# A nanobody against a winged helix regulator

The target is a winged helix family transcriptional regulator from Actinomycetes, possibly a single domain of the protein.

Target sequence: MIKVQEISIDPSTRRAWRAGEEITLSRKEFDLVHALITRAGDIVTRDELMREVWHTSFWTSSKTIDVHLGWVRRKLGDDSRRPHLITTIRGKGLRFEKSSPAA

Starting nanobody sequence: QVQLQESGGGLVQAGGSLRLSCAASGRGFTVYYWGWYRQAPGKERELVATIGSRGETHYADSVRGRFTIARDNAKNTVYLQMNSLNPEDTAVYYCNADVYEPGRGLFDDYWGQGTQVTVSS

Backbone model:
Amino acid sequence: MIKVQEISIDPSTRRAWRAGEEITLSRKEFDLVHALITRAGDIVTRDELMREVWHTSFWTSSKTIDVHLGWVRRKLGDDSRRPHLITTIRGKGLRFEKSSPAA
Amino acid sequence: QVQLQESGGGLVQAGGSLRLSCAASGRGFTVYYWGWYRQAPGKERELVATIGSRGETHYADSVRGRFTIARDNAKNTVYLQMNSLNPEDTAVYYCNADVYEPGRGLFDDYWGQGTQVTVSS
């Protein structure tokens, strides 16, 4: 069980929860969250995400990641304009935040 | 248990066309997301094309304009139309699917066995 902020995941069962309520993530959505949350506070590059979630080093388009990120944000309750869970670091990658920004 | 089966691979002359198919079979499932991958000997696997549940498509730069991905939800089948083939397209092509199984309450990731595409000069 990995918990950061209100999000919990269990990699052994591929289950996820938001503030104690179970949520259903697709396999690629789960793998995206898993890759980010295990490295909370660190930037995970788009190349790393493509290799780990989509199993390829030859894909240079960010469109696939961005589409899945949009779906993940909706399911996690993360606002794409002012996210508190997953931040896009322009030109570098994505970061799962260890704590919410100051309210 | 969901199984994926590719078909349509083979030998083709440069400039030619092939159409790959991949059918999902089993009981009680919905395919959410399809991808086509390819792997040539000695190379890393390349993601070639994807198609989402609403029909949104994306392509690798190496195939854009030449390959078209399409899905037929009634048949649980994804297609890859490959035009203007060149020898660098030679690879084993795999289909991949992100599948929801209501009976298990889970999504799972499935892969086909692969189909060989060989483009001769």
């Amino acid at each position: 069980m990995i918990k950061v902020q209100e999000i919990s995941i269990d990699p052994s069962t591929r289950r996820a929860w938001r503030a104690g309520e179970e949520i259903t993530l697709s396999r690629k959505e789960f793998d995206l969250v898993h890759a980010l949350i295990t490295r909370a506070g660190d930037i995970v590059t788009r190349d790393e995400l493509m290799r780990e979630v989509w199993h390829t080093s030859f894909w240079t388009s960010s469109k696939t990641i961005d589409v899945h990120l949009g779906w993940v944000r909706r399911k996690l309750g993360d606002d794409s304009r002012r996210p508190h869970l997953i931040t896009t670091i322009r030109g570098k990658g994505l970061r799962f935040e260890k704590s919410s920004p100051a309210a | 248990q969901v199984q994926l089966q590719e078909s349509g691979g083979g030998l083709v002359q440069a400039g030619g066309s092939l159409r790959l198919s991949c059918a999902a079979s089993g009981r009680g499932f919905t395919v959410y997301y399809w991808g086509w991958y390819r792997q040539a000997p000695g190379k890393e696997r390349e993601l070639v094309a994807t198609i989402g549940s609403r029909g949104e498509t994306h392509y690798a730069d190496s195939v854009r304009g030449r390959f078209t991905i399409a899905r037929d939800n009634a048949k649980n089948t994804v297609y890859l139309q490959m035009n203007s083939l060149n020898p660098e397209d030679t690879a084993v092509y795999y289909c991949n699917a992100d599948v929801y199984e209501p009976g298990r309450g889970l999504f799972d990731d499935y892969w086909g066995q692969g189909t060989q595409v060989t483009v001769s000069s």

The site includes a basic patch (R14, R27, K28), a loop region carrying W59 and S61 just beyond W54, and a helical face running from K63 to K75. Numbering is sequential along each chain and follows no antibody scheme.

All structures and effects here come from prediction, and none has been confirmed by experiment. Each step makes one or more replacements in the reference, the best nanobody so far, and is compared with it.

## 1. L106→S

L106, in CDR3, only grazes target T13 and R14. Serine here is predicted to weaken binding. The variant has no reliable pose, so contacts cannot explain the loss.

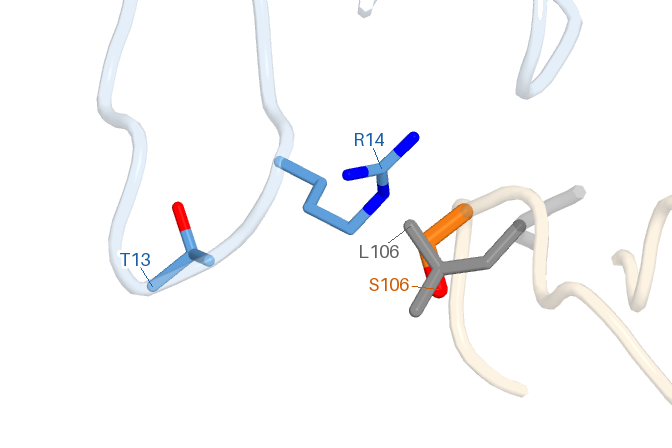
L106→S beside target T13 and R14, with the old side chain gray, the new one orange and target residues blue. Only one of the repeated predictions is pictured each time, with dashes for its possible hydrogen bonds; only those that persist from model to model count as bonds in the text.

## 2. F107→P

The neighboring F107 lies against target T24 through R27. Its replacement is predicted to be damaging. The complex cannot be placed with confidence; possibly the starting interface depends on that ring.

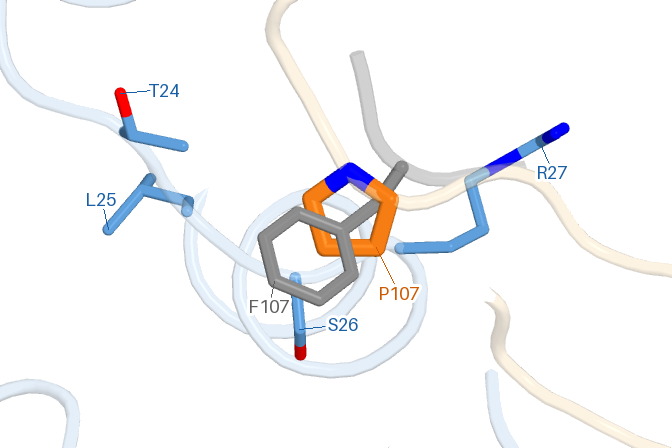
F107→P, with the variant laid onto the earlier pose, near target T24 through R27.

## 3. H58→W

In CDR2, H58 rests on target W59 and K63. Weaker binding is predicted with tryptophan. The larger ring may not fit, though no dependable pose is available to check this.

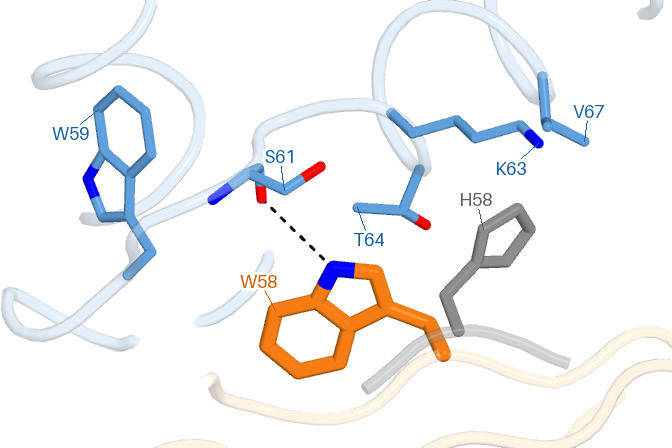
H58→W among target W59, S61, K63, T64 and V67.

## 4. H58→D

The same histidine, against target W59 and K63, now becomes aspartate. This is predicted to strengthen binding, and the variant becomes the reference.

D58 keeps that packing and hydrogen bonds to target W59, S61 and T64, including the T64 backbone. Binder T50, E56 and T57 also engage the helix, while framework Y37, E44 and R45 lose hydrogen bonds. A compact carboxylate probably suits this cluster of donors beside a positive lysine.

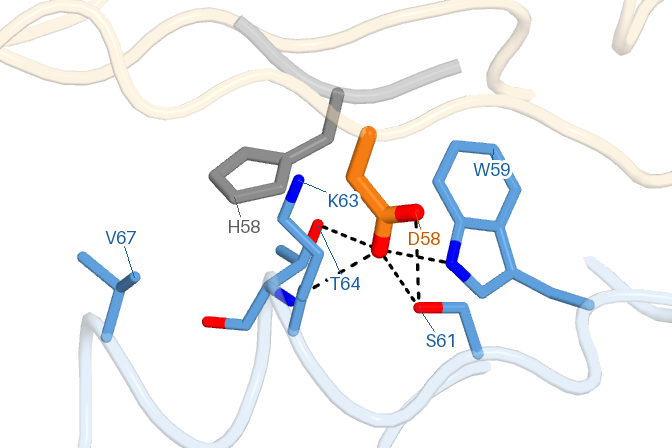
H58→D with target W59, S61, K63 and T64.

## 5. D58→N

Asparagine keeps the shape of D58, which links target W59, S61 and T64, but removes its charge. The change is predicted to be damaging, so aspartate stays.

N58 retains only the packing on target K63, and binder T50 loses its bond to target T64. The network seems to need a charged group with both oxygens available as acceptors.

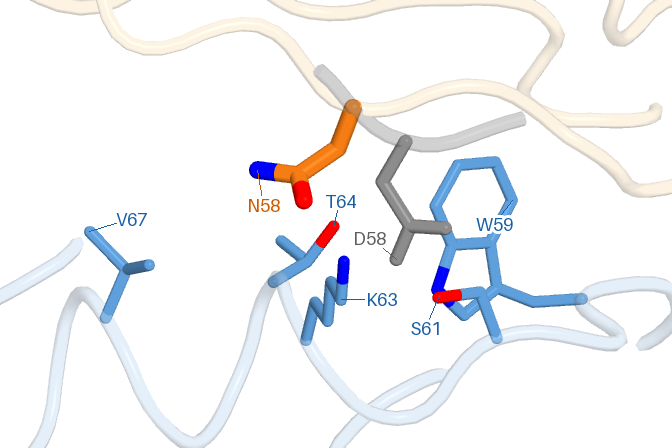
D58→N facing target W59, S61, K63 and T64.

## 6. F107→P

With D58 in place, F107 covers target T24, L25 and S26. Proline is now predicted to be advantageous and is carried forward.

P107 touches target R14, L25 and S26, and its backbone hydrogen bonds to R14. Proline may stiffen CDR3 in a useful shape. The contrast with step 2 suggests that this pays only once D58 anchors the nanobody.

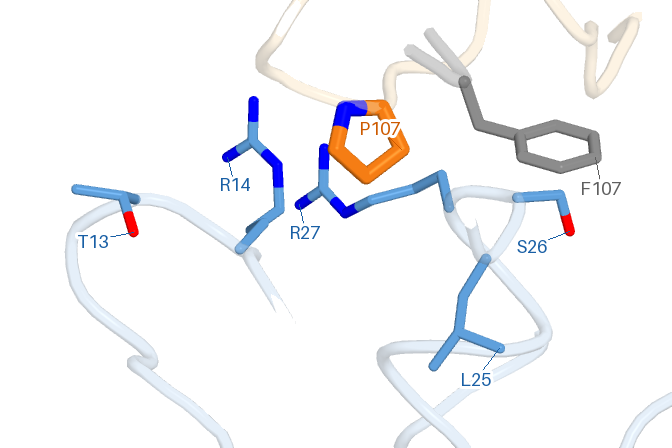
F107→P, with the old binder laid onto the new pose, near target R14, L25 and S26.

## 7. L106→S

In the new reference, L106 sits against target T13. Serine is again predicted to weaken binding and is dropped.

S106 makes a backbone-to-backbone hydrogen bond with target R14, but binder P107 loses contact with target S26. The added bond apparently does not make up for the lost packing.

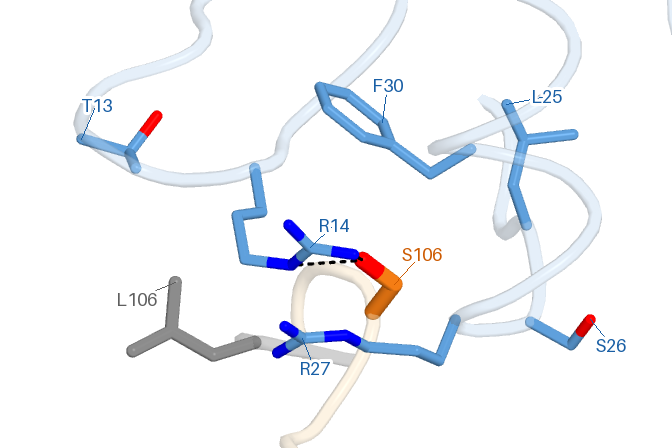
L106→S near target T13, R14 and S26.

## 8. D58→N

D58, still bonded to target W59, S61 and T64, is replaced by its amide, this time alongside P107. The prediction is for much weaker binding. No trustworthy pose emerges, which suggests that the altered CDR3 cannot stand in for the carboxylate.

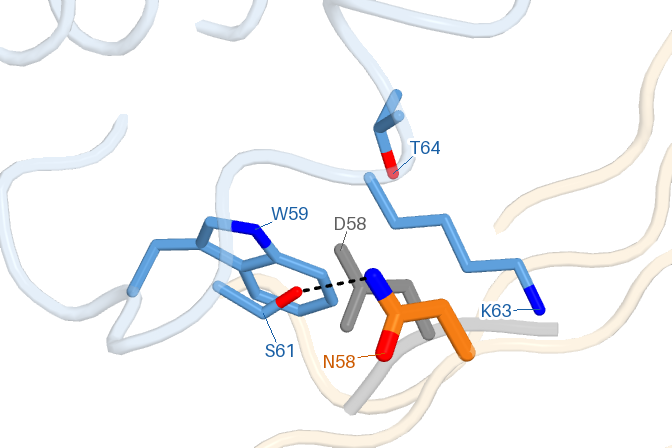
D58→N beside target W59, S61, K63 and T64.

## 9. Y32→I

Y32, in CDR1, leans on target S26. Isoleucine is predicted to strengthen binding and joins the reference.

I32 packs against target W71, as does binder Y33, while binder Y100 settles against target E29 and K75. A smaller, branched hydrophobic residue may let the loop fit more closely around the tryptophan.

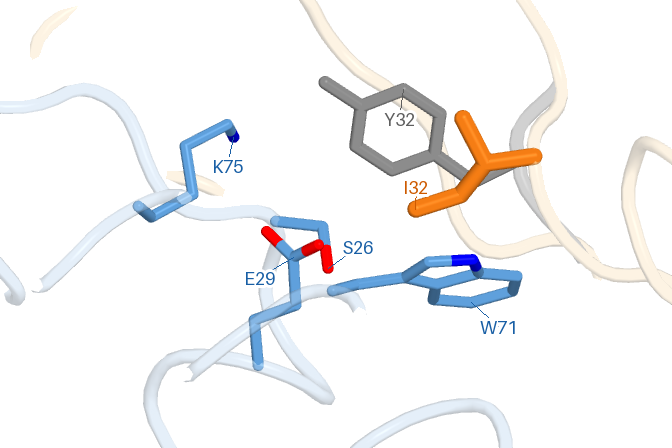
Y32→I with target S26, E29, W71 and K75.

## 10. L106→S

L106 still contacts target T13 in the reference carrying I32. Once more serine is predicted to be damaging, and leucine remains.

S106 bonds backbone to backbone with target R14 and touches R14 and F30. However, binder D58 loses its bonds to target T64, and binder Y100 its bond to target K75. The local gains seem to come at a cost across the interface.

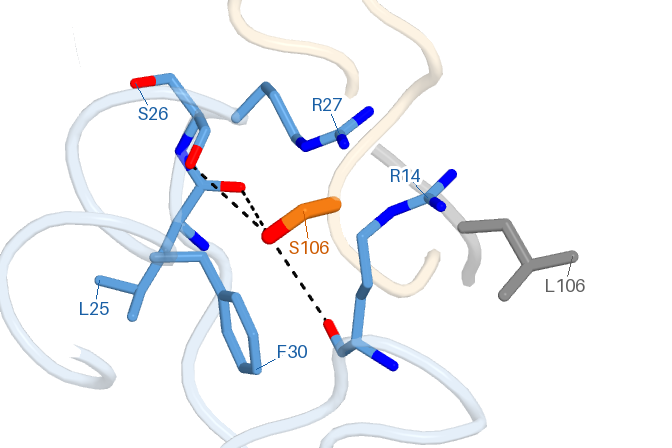
L106→S, with the old binder laid onto the new pose, near target R14 and F30.

## 11. D58→H

The original histidine returns in place of D58, the partner of target W59, S61, K63 and T64. This is predicted to be severely damaging. The variant lacks a credible pose, consistent with the later gains depending on aspartate.

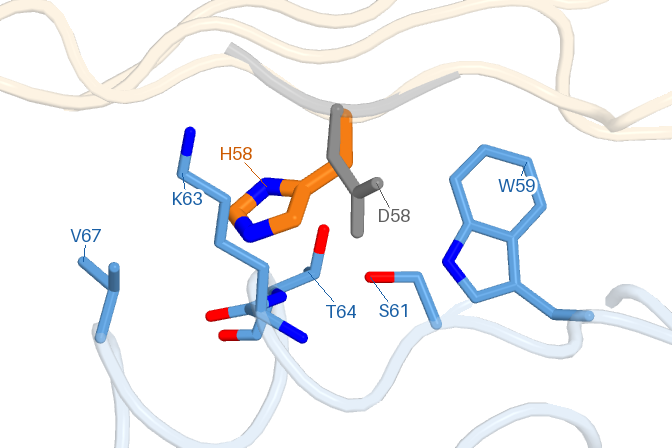
D58→H, with the variant laid onto the earlier pose, among target W59, S61, K63 and T64.

## 12. S53→R + T57→S + P107→L

In CDR2, S53 brushes target W71 and the T57 backbone bonds to target K63. P107 contacts target R14, S26 and R27. Together the replacements are predicted to weaken binding, and none is kept.

R53 finds no stable partner, and S57 preserves the backbone bond. L107 touches only target S26, while binder Y33 and Y37 lose contacts with target W54. Losing the hold on R14 may matter, but no single replacement can be blamed.

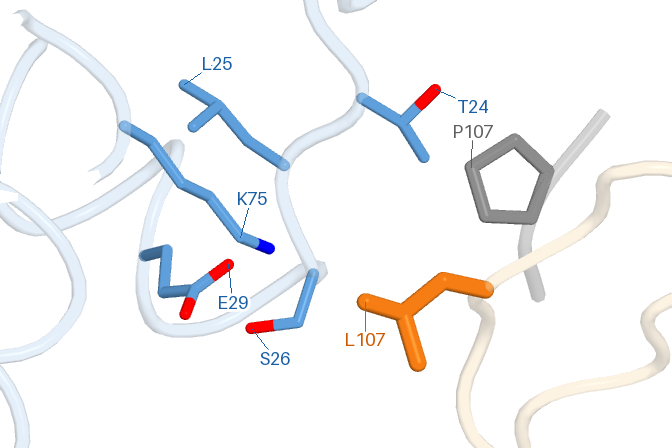
P107→L, with the old binder laid onto the new pose, near target T24, L25 and S26.

## 13. T50→I

T50, in CDR2, hydrogen bonds to target T64. Isoleucine is predicted to weaken binding sharply, so threonine stays.

I50 packs against target W54 and T64, but the pose moves. Binder I32 leaves target W71, and binder Y33 loses its packing on target K28 and its bond to W54. This spot probably needs a small polar group and has little room for more bulk.

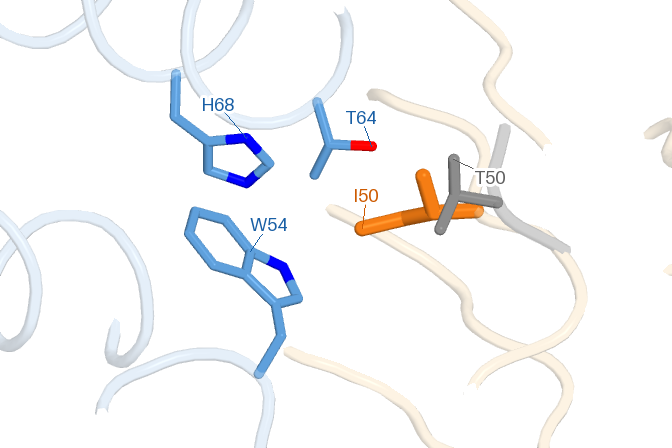
T50→I with target W54, T64 and H68.

## 14. T30→R + R54→G + Y100→I

T30 in CDR1 and R54 in CDR2 make no lasting target contact. Y100 in CDR3 lies on target S26, E29 and K75, hydrogen bonding to the latter two. The combination is predicted to be advantageous and becomes the reference.

R30 and G54 also lack steady partners. I100 packs against target T24 and S26, and binder L106 gains contact with target R14. CDR3 may sit better, but the contacts do not clearly explain the gain, and the three effects cannot be separated.

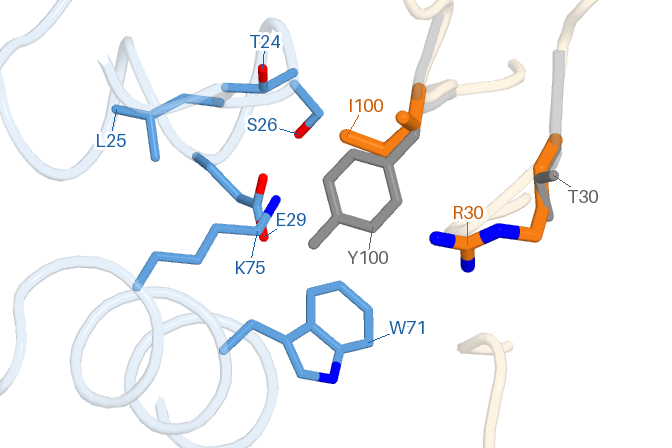
Y100→I and T30→R, shown with target T24, S26, E29, W71 and K75.

## 15. S53→T + L106→R + P107→F

S53 skims target W71, L106 rests on target T13 and R14, and P107 holds R14. Weaker binding is predicted for this set, leaving the reference unchanged.

T53 stays at the margin, while F107 keeps the backbone bond to target R14 and touches T24. R106 brings a positive charge close to target R14. Repulsion is a plausible cause, though it is not tested alone.

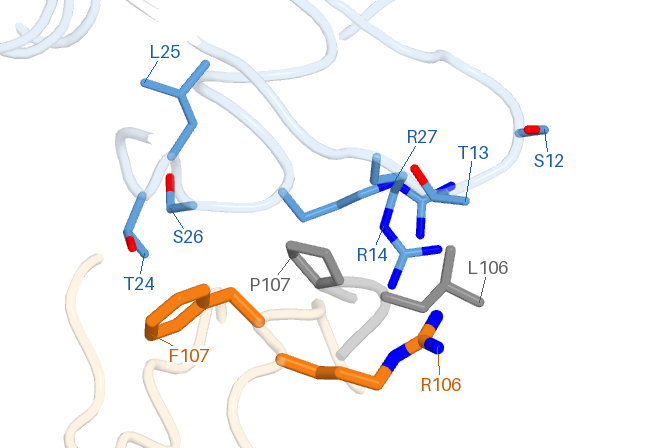
P107→F and L106→R near target T13, R14 and T24.

## 16. I32→Y

I32, packed against target S26 and W71, reverts to tyrosine. The reversal is predicted to be damaging.

Y32 only skirts target E29, W71 and K75, and contacts gained elsewhere do not compensate. As in step 9, the compact side chain appears to fit W71 better.

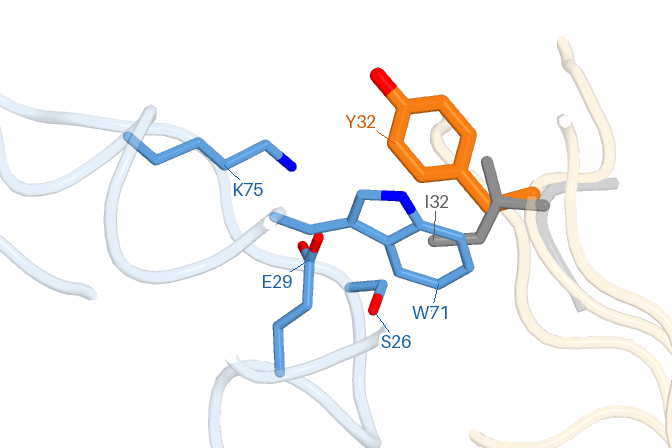
I32→Y beside target S26, E29, W71 and K75.

## The final design

The best design is the reference from step 14, carrying T30→R + Y32→I + R54→G + H58→D + Y100→I + F107→P. It is predicted to bind far more strongly than the starting nanobody, and its interface is modelled with confidence.

Final sequence: QVQLQESGGGLVQAGGSLRLSCAASGRGFRVIYWGWYRQAPGKERELVATIGSGGETDYADSVRGRFTIARDNAKNTVYLQMNSLNPEDTAVYYCNADVIEPGRGLPDDYWGQGTQVTVSS

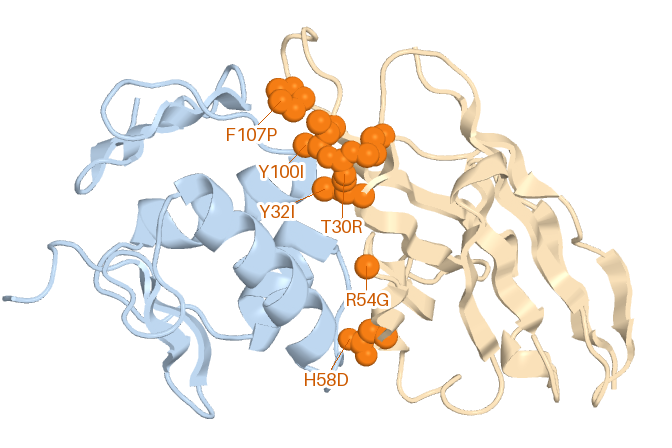
The final complex, with the target pale blue, the binder pale orange and side chains that differ from the start as orange spheres.

## What this target wants from a binder

Above all, the predictions favor aspartate at binder position 58, bonded to target W59, S61 and T64, with a small polar T50 nearby. They also favor compact hydrophobic I32 against target W71, leucine at 106 by target T13 and, once D58 is present, proline at 107 by target R14. I100 has support only as part of a combination.

Several untested positions also carry the modelled interface. Binder Y33, Y37 and L47 supply aromatic and aliphatic packing around target W54 and W59, while acidic D98, D108 and D109 meet target R27 and K28.

The predictions argue against histidine, tryptophan or asparagine at 58, isoleucine at 50, tyrosine at 32, serine at 106 and, less certainly, added positive charge near target R14. They favor replacements that preserve the interface as a whole, since a new local contact often accompanies a loss overall.